# Designing a minibinder for a putative DNA-binding protein from Lactobacillaceae

Target sequence: MADEVVELNERINELFDFYRPLLTKKQATYLELYYAQDYSLGEIATQFSVSRQAVYDNLKRTAKILLGYEDKLHLIAHFQKEVALVDRLKQQVANDHPDDPQLQRLLQDFEKLVDSQ

Starting binder, the first lead: SDEGYDRILRILENKKEELRAIRAADDDDDDDDDDEELRELRNKVLDAFIDKLERFIEQFERLSRRSS

Predicted complex (target, then binder):
């Protein structure tokens, strides 16, 4: 129960980060207010002079669109594989070159580059 | 020393080849939908990561040659 709600919020924020360029201005604005700025449905509805149901329906439809983009494009899955590659390299360097500070620094720089997306 | 560097390089090159194959695989999905915009976004993100990986490989090879 709580896991499903928490997972959805984190999932939607991740999807939004990767797929924002594909959303309309209205879709992106509603997502930003609701998921990033913690506005209620009522607050958004008042601000845009629409019903709470219209806001909810828009958010639900936008979330489904974002999930569809990931199902088609897999950009989050690819990013997770980038993170996994960095983790694998860290293990390999620790095993094979535990006392090579230049290599460790190079790997740190790569990790930062991957994390900065 | 050289064997450890070769092992790491093999991991990196295998990943690069995997990403290039994924990059190429859906370029010609025939039609359907959609979307130039979707394809462009996918290609842009994949190309950026391949570029980061290629830069890292280049720096890694330079470090490996200096140690040899």
């Amino acid at each position: 129960m709580a896991d499903e709600v928490v997972e959805l919020n984190e999932r939607i924020n991740e999807l939004f980060d990767f797929y924002r360029p594909l959303l309309t201005k209205k879709q992106a604005t509603y997502l930003e207010l609701y998921y990033a700025q913690d506005y209620s449905l009522g607050e958004i509805a008042t601000q845009f002079s629409v019903s709470r149901q219209a806001v909810y329906d828009n958010l639900k439809r936008t979330a489904k669109i974002l999930l569809g983009y990931e199902d088609k494009l897999h950009l989050i899955a690819h990013f997770q594989k980038e993170v996994a590659l960095v983790d694998r390299l860290k293990q390999q360097v620790a095993n094979d070159h535990p006392d090579d500070p230049q290599l460790q620094r190079l790997l740190q720089d790569f990790e930062k580059l991957v994390d900065s997306q | 020393s050289d064997e450890g560097y070769d092992r790491i390089l093999r991991i990196l090159e295998n990943k690069k080849e995997e990403l290039r194959a994924i990059r190429a695989a859906d370029d010609d999905d025939d039609d359907d939908d959609d979307d130039e915009e979707l394809r462009e976004l996918r290609n842009k993100v994949l190309d950026a990561f391949i570029d980061k990986l290629e830069r890292f490989i280049e720096q890694f090879e330079r470090l490996s040659r200096r140690s040899s």

None of these binders has been made or tested, so every structure and binding effect is a prediction.

## Mutant 1

Problem: Binder I11 (helix 1) touches target R88, L89 and Q92. On helix 2, binder L38 meets target L22, Y69 and L73, and binder F49 meets target E82, F110 and V114. What do I11V, L38A and F49T do?

Solution: The mutant is predicted to bind more weakly, and the current lead stays. It has no reliable modelled placement. Shrinking all three side chains may remove too much nonpolar surface at once.

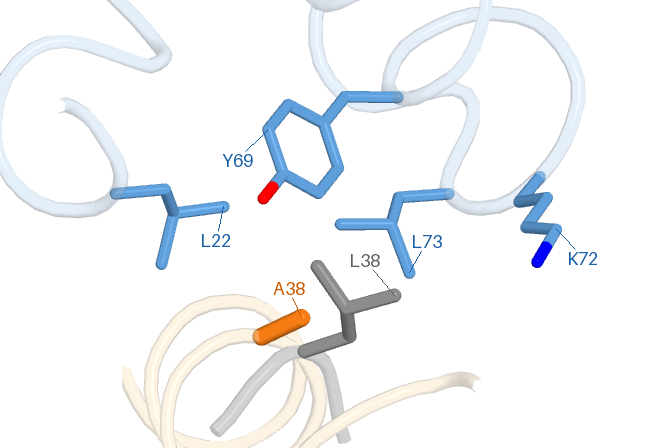
L38A near target L22, Y69 and L73, with the old side chain gray, the new one orange and target residues blue. The close-ups each come from a single predicted structure, whose polar contacts are dashed; the text goes by what most predictions agree on, which may be fewer bonds.

## Mutant 2

Problem: On helix 2, binder E37 lies against target L22, and binder L63 against target Q102 and L103. How do E37L and L63A fare?

Solution: Predicted binding is about the same, so neither is kept. L37 makes no lasting contact and A63 only grazes target Q102 and L106, while binder K52 gains a salt bridge to target E82. Gains and losses may cancel.

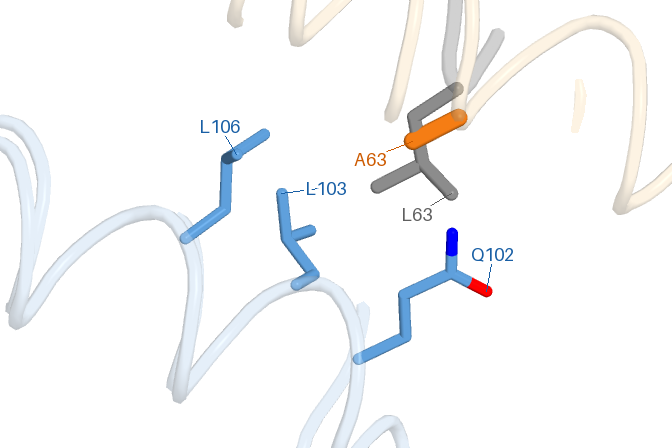
L63A near target Q102, L103 and L106.

## Mutant 3

Problem: Binder F56 (helix 2) rests on target L106, L107 and F110, and binder L63 on target Q102 and L103. What follows from F56I and L63D?

Solution: The mutant scores far below the current lead and is dropped. Its position on the target is uncertain. Isoleucine may cover the nonpolar patch less well than a ring, and aspartate puts a charge beside a leucine.

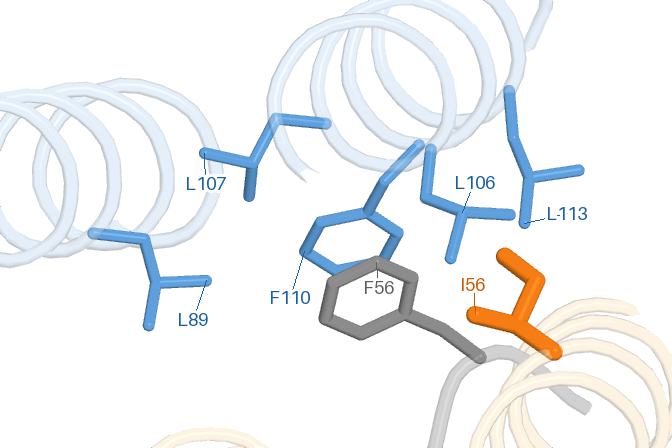
F56I near target L106, L107 and F110.

## Mutant 4

Problem: Binder R7 (helix 1) forms a salt bridge with target D96. Binder I11 touches target R88, L89 and Q92, and binder F49 touches target E82, F110 and V114. What about R7A, I11L and F49Y?

Solution: Predicted binding is far weaker, and the lead stands. No dependable complex emerges. Alanine cannot make the salt bridge, and tyrosine's hydroxyl may fit poorly, but the effects cannot be separated.

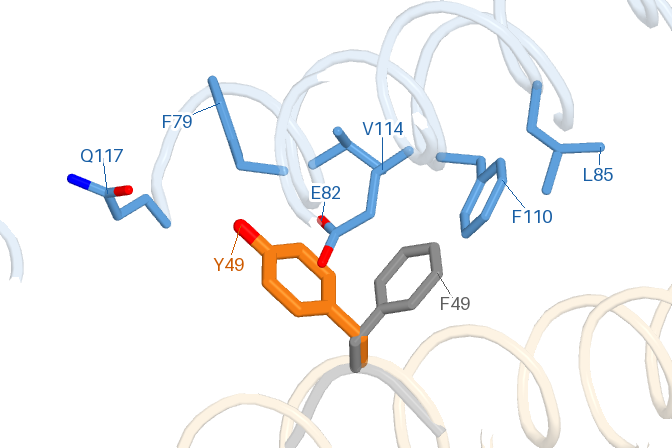
F49Y, overlaid on the earlier design's pose, near target E82, F110 and V114.

## Mutant 5

Problem: On helix 1, binder R7 pairs with target D96, binder K15 leans on target L85, and binder E18 has no stable partner. What do R7L, K15L and E18K do?

Solution: This is expected to be a much weaker binder and is set aside. Its placement is unresolved. Possible causes include the lost salt bridge and repulsion between the new lysine and target K81.

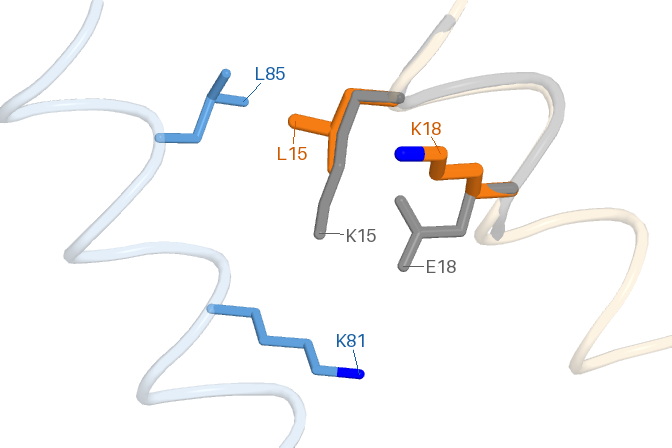
K15L and E18K, overlaid on the earlier design's pose, near target K81 and L85.

## Mutant 6

Problem: Binder L38 contacts target L22, Y69 and L73, and binder L63 contacts target Q102 and L103. How do L38N and L63Y compare?

Solution: The mutant scores level with the current lead, which stays. N38 retains only target L73. Y63 keeps leucine's partners and hydrogen-bonds to target D100, but binder Y5 loses its own bond to D100, so the exchange may bring no net gain.

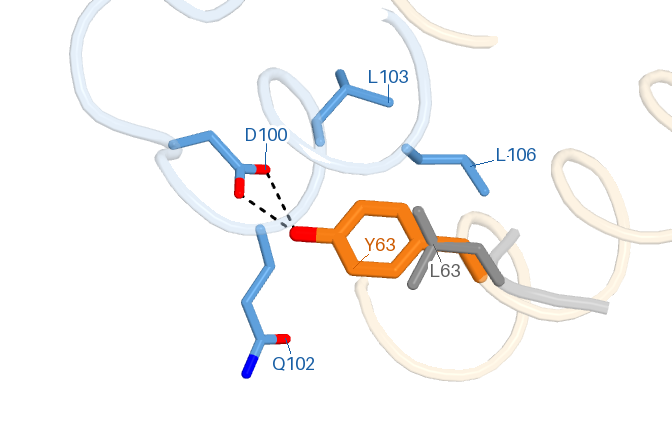
L63Y near target D100, Q102 and L103.

## Mutant 7

Problem: Binder L38 sits against target L22, Y69 and L73, and binder R42 (helix 2) against target L73. What happens with L38A and R42E?

Solution: The mutant is predicted to bind more tightly and becomes the current lead. A38 touches target L73. E42 lies along target L73 and L75 and hydrogen-bonds to target H78, while binder K52 forms a salt bridge with target E82. Glutamate may suit a region bordered by target K72 and H78 better than arginine. L38A was also in mutant 1, so it is unlikely to explain that loss alone.

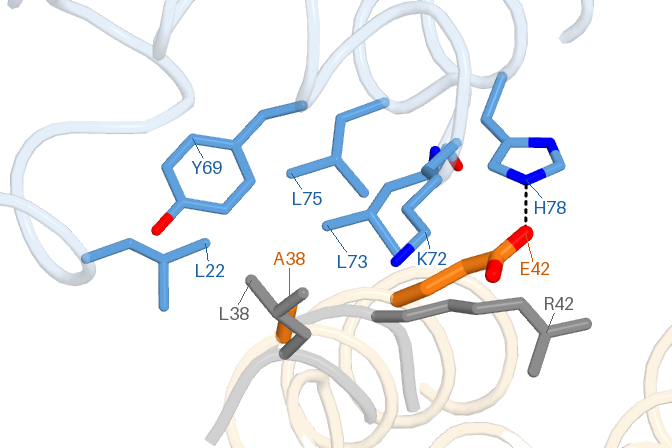
R42E and L38A near target L22, Y69, L73, L75 and H78.

## Mutant 8

Problem: Binder K15 touches target L85. On helix 2, binder L46 touches target H78 and binder F60 touches target L103. What do K15I, L46N and F60M do?

Solution: Predicted binding is much weaker, so all three are discarded. The binder cannot be placed with confidence. A polar asparagine at 46 and the missing ring at 60 could each loosen the packing.

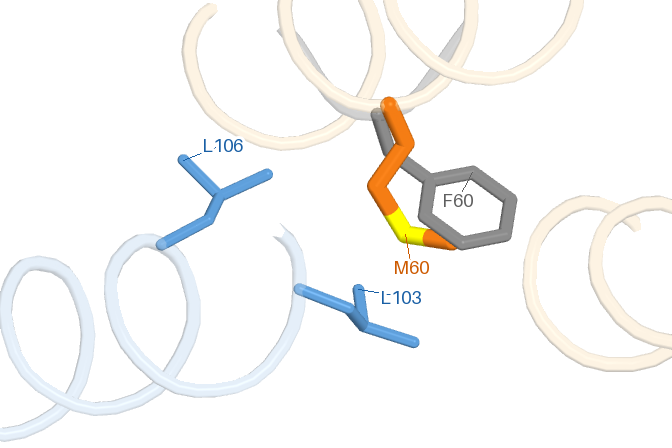
F60M near target L103 and L106.

## Mutant 9

Problem: On helix 2, binder V45 contacts target L75, while binder K52 pairs with target E82 and rests on target L113. How do V45T and K52R fare?

Solution: The mutant scores above the current lead and replaces it. Both new residues keep the same partners, so the contacts do not explain the gain. Threonine resembles valine in shape, and arginine's broader charged group may pair better with glutamate.

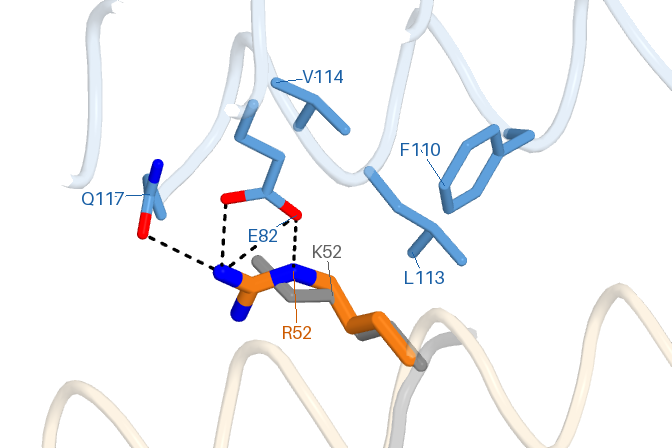
K52R near target E82 and L113.

## Mutant 10

Problem: In the binder's loops, S1 brushes target H97, and D35 brushes target Y69 and K72. Binder R52 meets target E82 and L113. What follows from S1Q, D35N and R52K?

Solution: The mutant is expected to be a weaker binder, and the lead holds. Q1 and K52 keep their predecessors' contacts, while N35 has no lasting ones. Together with mutant 9, this suggests a preference for arginine at 52, though losing the negative charge near target K72 may also matter.

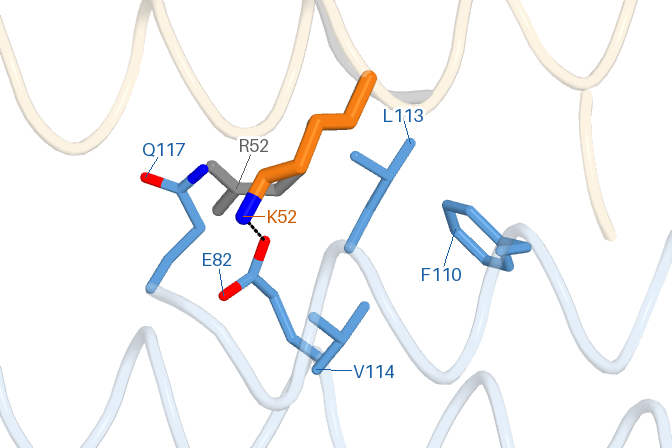
R52K near target E82 and L113.

## Mutant 11

Problem: Binder E18 (helix 1) grazes target K81, and binder F60 lies on target L103. What do E18L and F60L do?

Solution: The mutant scores far below the current lead and is not kept. Its binding arrangement is uncertain. As in mutants 5 and 8, losing the negative charge at 18 or the ring at 60 may be costly.

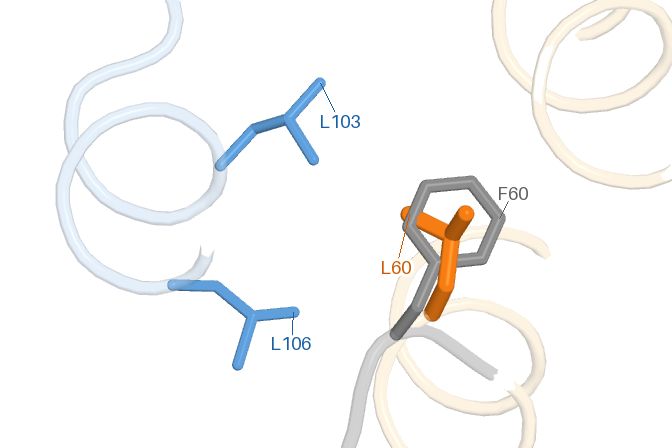
F60L near target L103 and L106.

## Mutant 12

Problem: On helix 2, binder R39 sits near the like-charged target K72, binder E42 touches target L73 and L75, and binder L63 touches target Q102 and L103. What about R39H, E42D and L63A?

Solution: It is predicted to bind far more weakly, leaving the lead unchanged. No trustworthy placement is found. L63A was tolerated in mutant 2, so suspicion falls more on the other swaps. Aspartate may be too short to lie along the target's leucines.

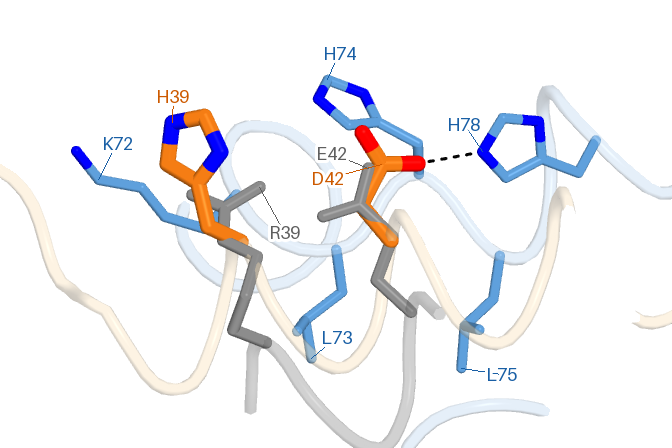
E42D and R39H near target K72, L73, L75 and H78.

## Mutant 13

Problem: Binder K15 contacts target L85, and binder F56 contacts target L106, L107 and F110. How do K15L and F56M fare?

Solution: Predicted binding is far weaker, and both are dropped. The model settles on no clear complex. Flexible methionine may substitute poorly for a flat ring, but every mutant with a nonpolar residue at 15 has also lost ground, so either swap could be responsible.

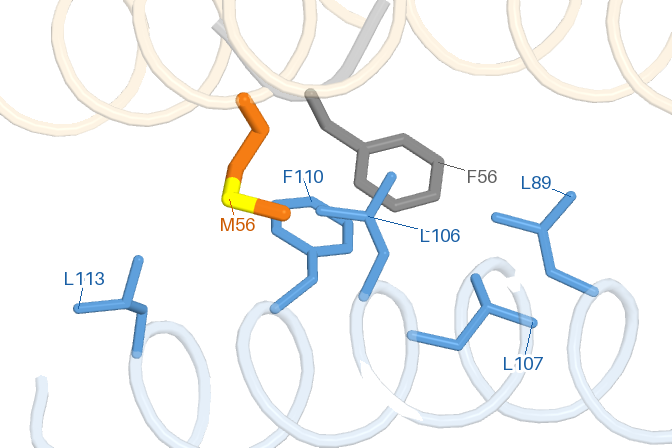
F56M near target L106, L107 and F110.

## Mutant 14

Problem: Binder D34, in the loop between the helices, has no regular target contact. Binder F49 now rests on target E82, and binder L63 on target Q102 and L103. What do D34L, F49A and L63I do?

Solution: The mutant is expected to be a stronger binder and takes over as the current lead. L34 reaches target L73, A49 only skims target E82, and I63 meets target Q102 and L106. Binder F56 also gains target L89. The added nonpolar contacts may explain the gain, though no swap is isolated. A ring at 49 appears dispensable here.

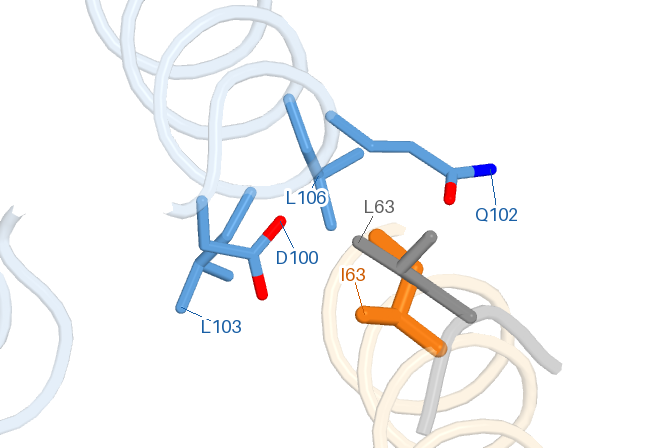
L63I near target Q102, L103 and L106.

## Mutant 15

Problem: Binder I11 touches target R88 and Q92, and binder L53 (helix 2) lightly contacts target L85 and F110. What happens with I11M and L53V?

Solution: Predicted binding is essentially unchanged, so the lead stays. M11 adds target L85 and L89, while V53 only grazes target F110. Binder I8 loses target V93 and binder F56 loses target L89, which may offset methionine's longer reach.

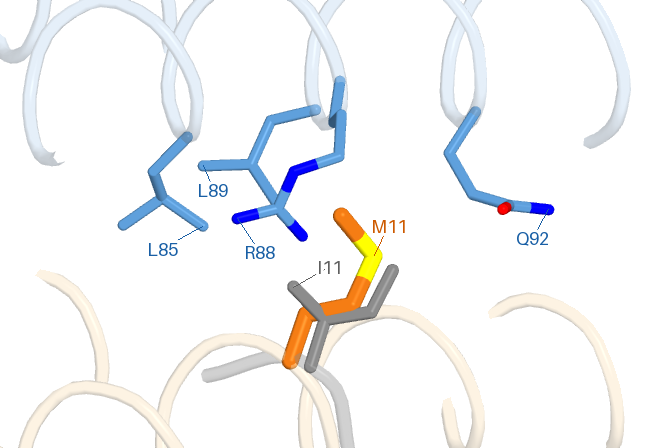
I11M near target L85, R88, L89 and Q92.

## Mutant 16

Problem: Binder L34 lies on target L73, binder L53 brushes target L85 and F110, and binder F56 meets target L89, L106, L107 and F110. How do L34T, L53Q and F56W fare?

Solution: The mutant scores far below the current lead and is discarded. Its placement is unreliable. Tryptophan may be too bulky, and the other swaps put polar groups beside nonpolar target residues.

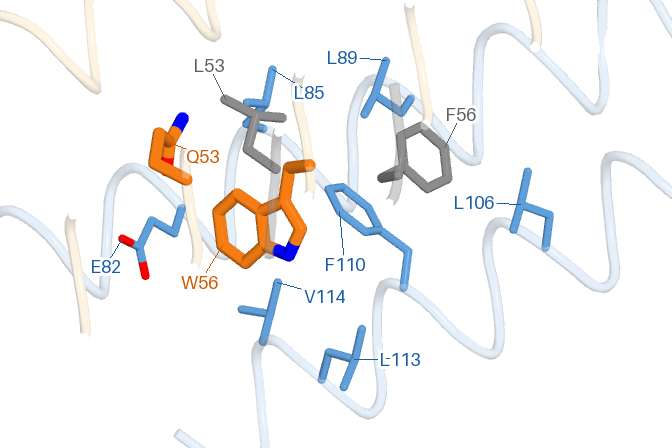
F56W and L53Q near target L85, L89, L106 and F110.

## What this target wants

The best design is mutant 14, carrying D34L, L38A, R42E, V45T, F49A, K52R and L63I. It is predicted to bind far more tightly than the starting binder, with a confidently modelled interface.

Its sequence: SDEGYDRILRILENKKEELRAIRAADDDDDDDDLDEEARELENKTLDAAIDRLERFIEQFERISRRSS

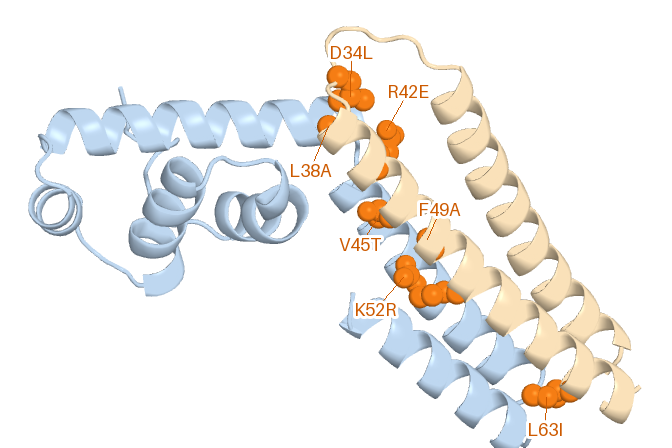
The whole final complex, with the target pale blue, the binder pale orange and side chains that differ from the start as orange spheres.

The predictions favor nonpolar cover for the target's leucine-rich helices. Binder F56 lies against target L89, L106, L107 and F110, with binder F60 on target L103 and binder I63 on target L106. Binder I8, I11 and L12 cover the stretch from target R88 to V93. Around target L22, L73 and L75, the favored binder combination is L34, a small A38, L41, a long acidic E42 and T45. Alanine suffices at binder 49.

They also favor complementary polar partners: binder R7 with target D96, binder E18 with target K81, binder R52 with target E82, and binder Y5 with target H97 and D100.

They argue against replacing binder F56 or F60, making binder K15 nonpolar, removing the charges at binder 7 and 18, or shortening binder E42. Each of these came with other swaps, so the warnings are inferences. Extra contacts at binder 11 or 63 bring no predicted gain in mutants that lose contacts elsewhere.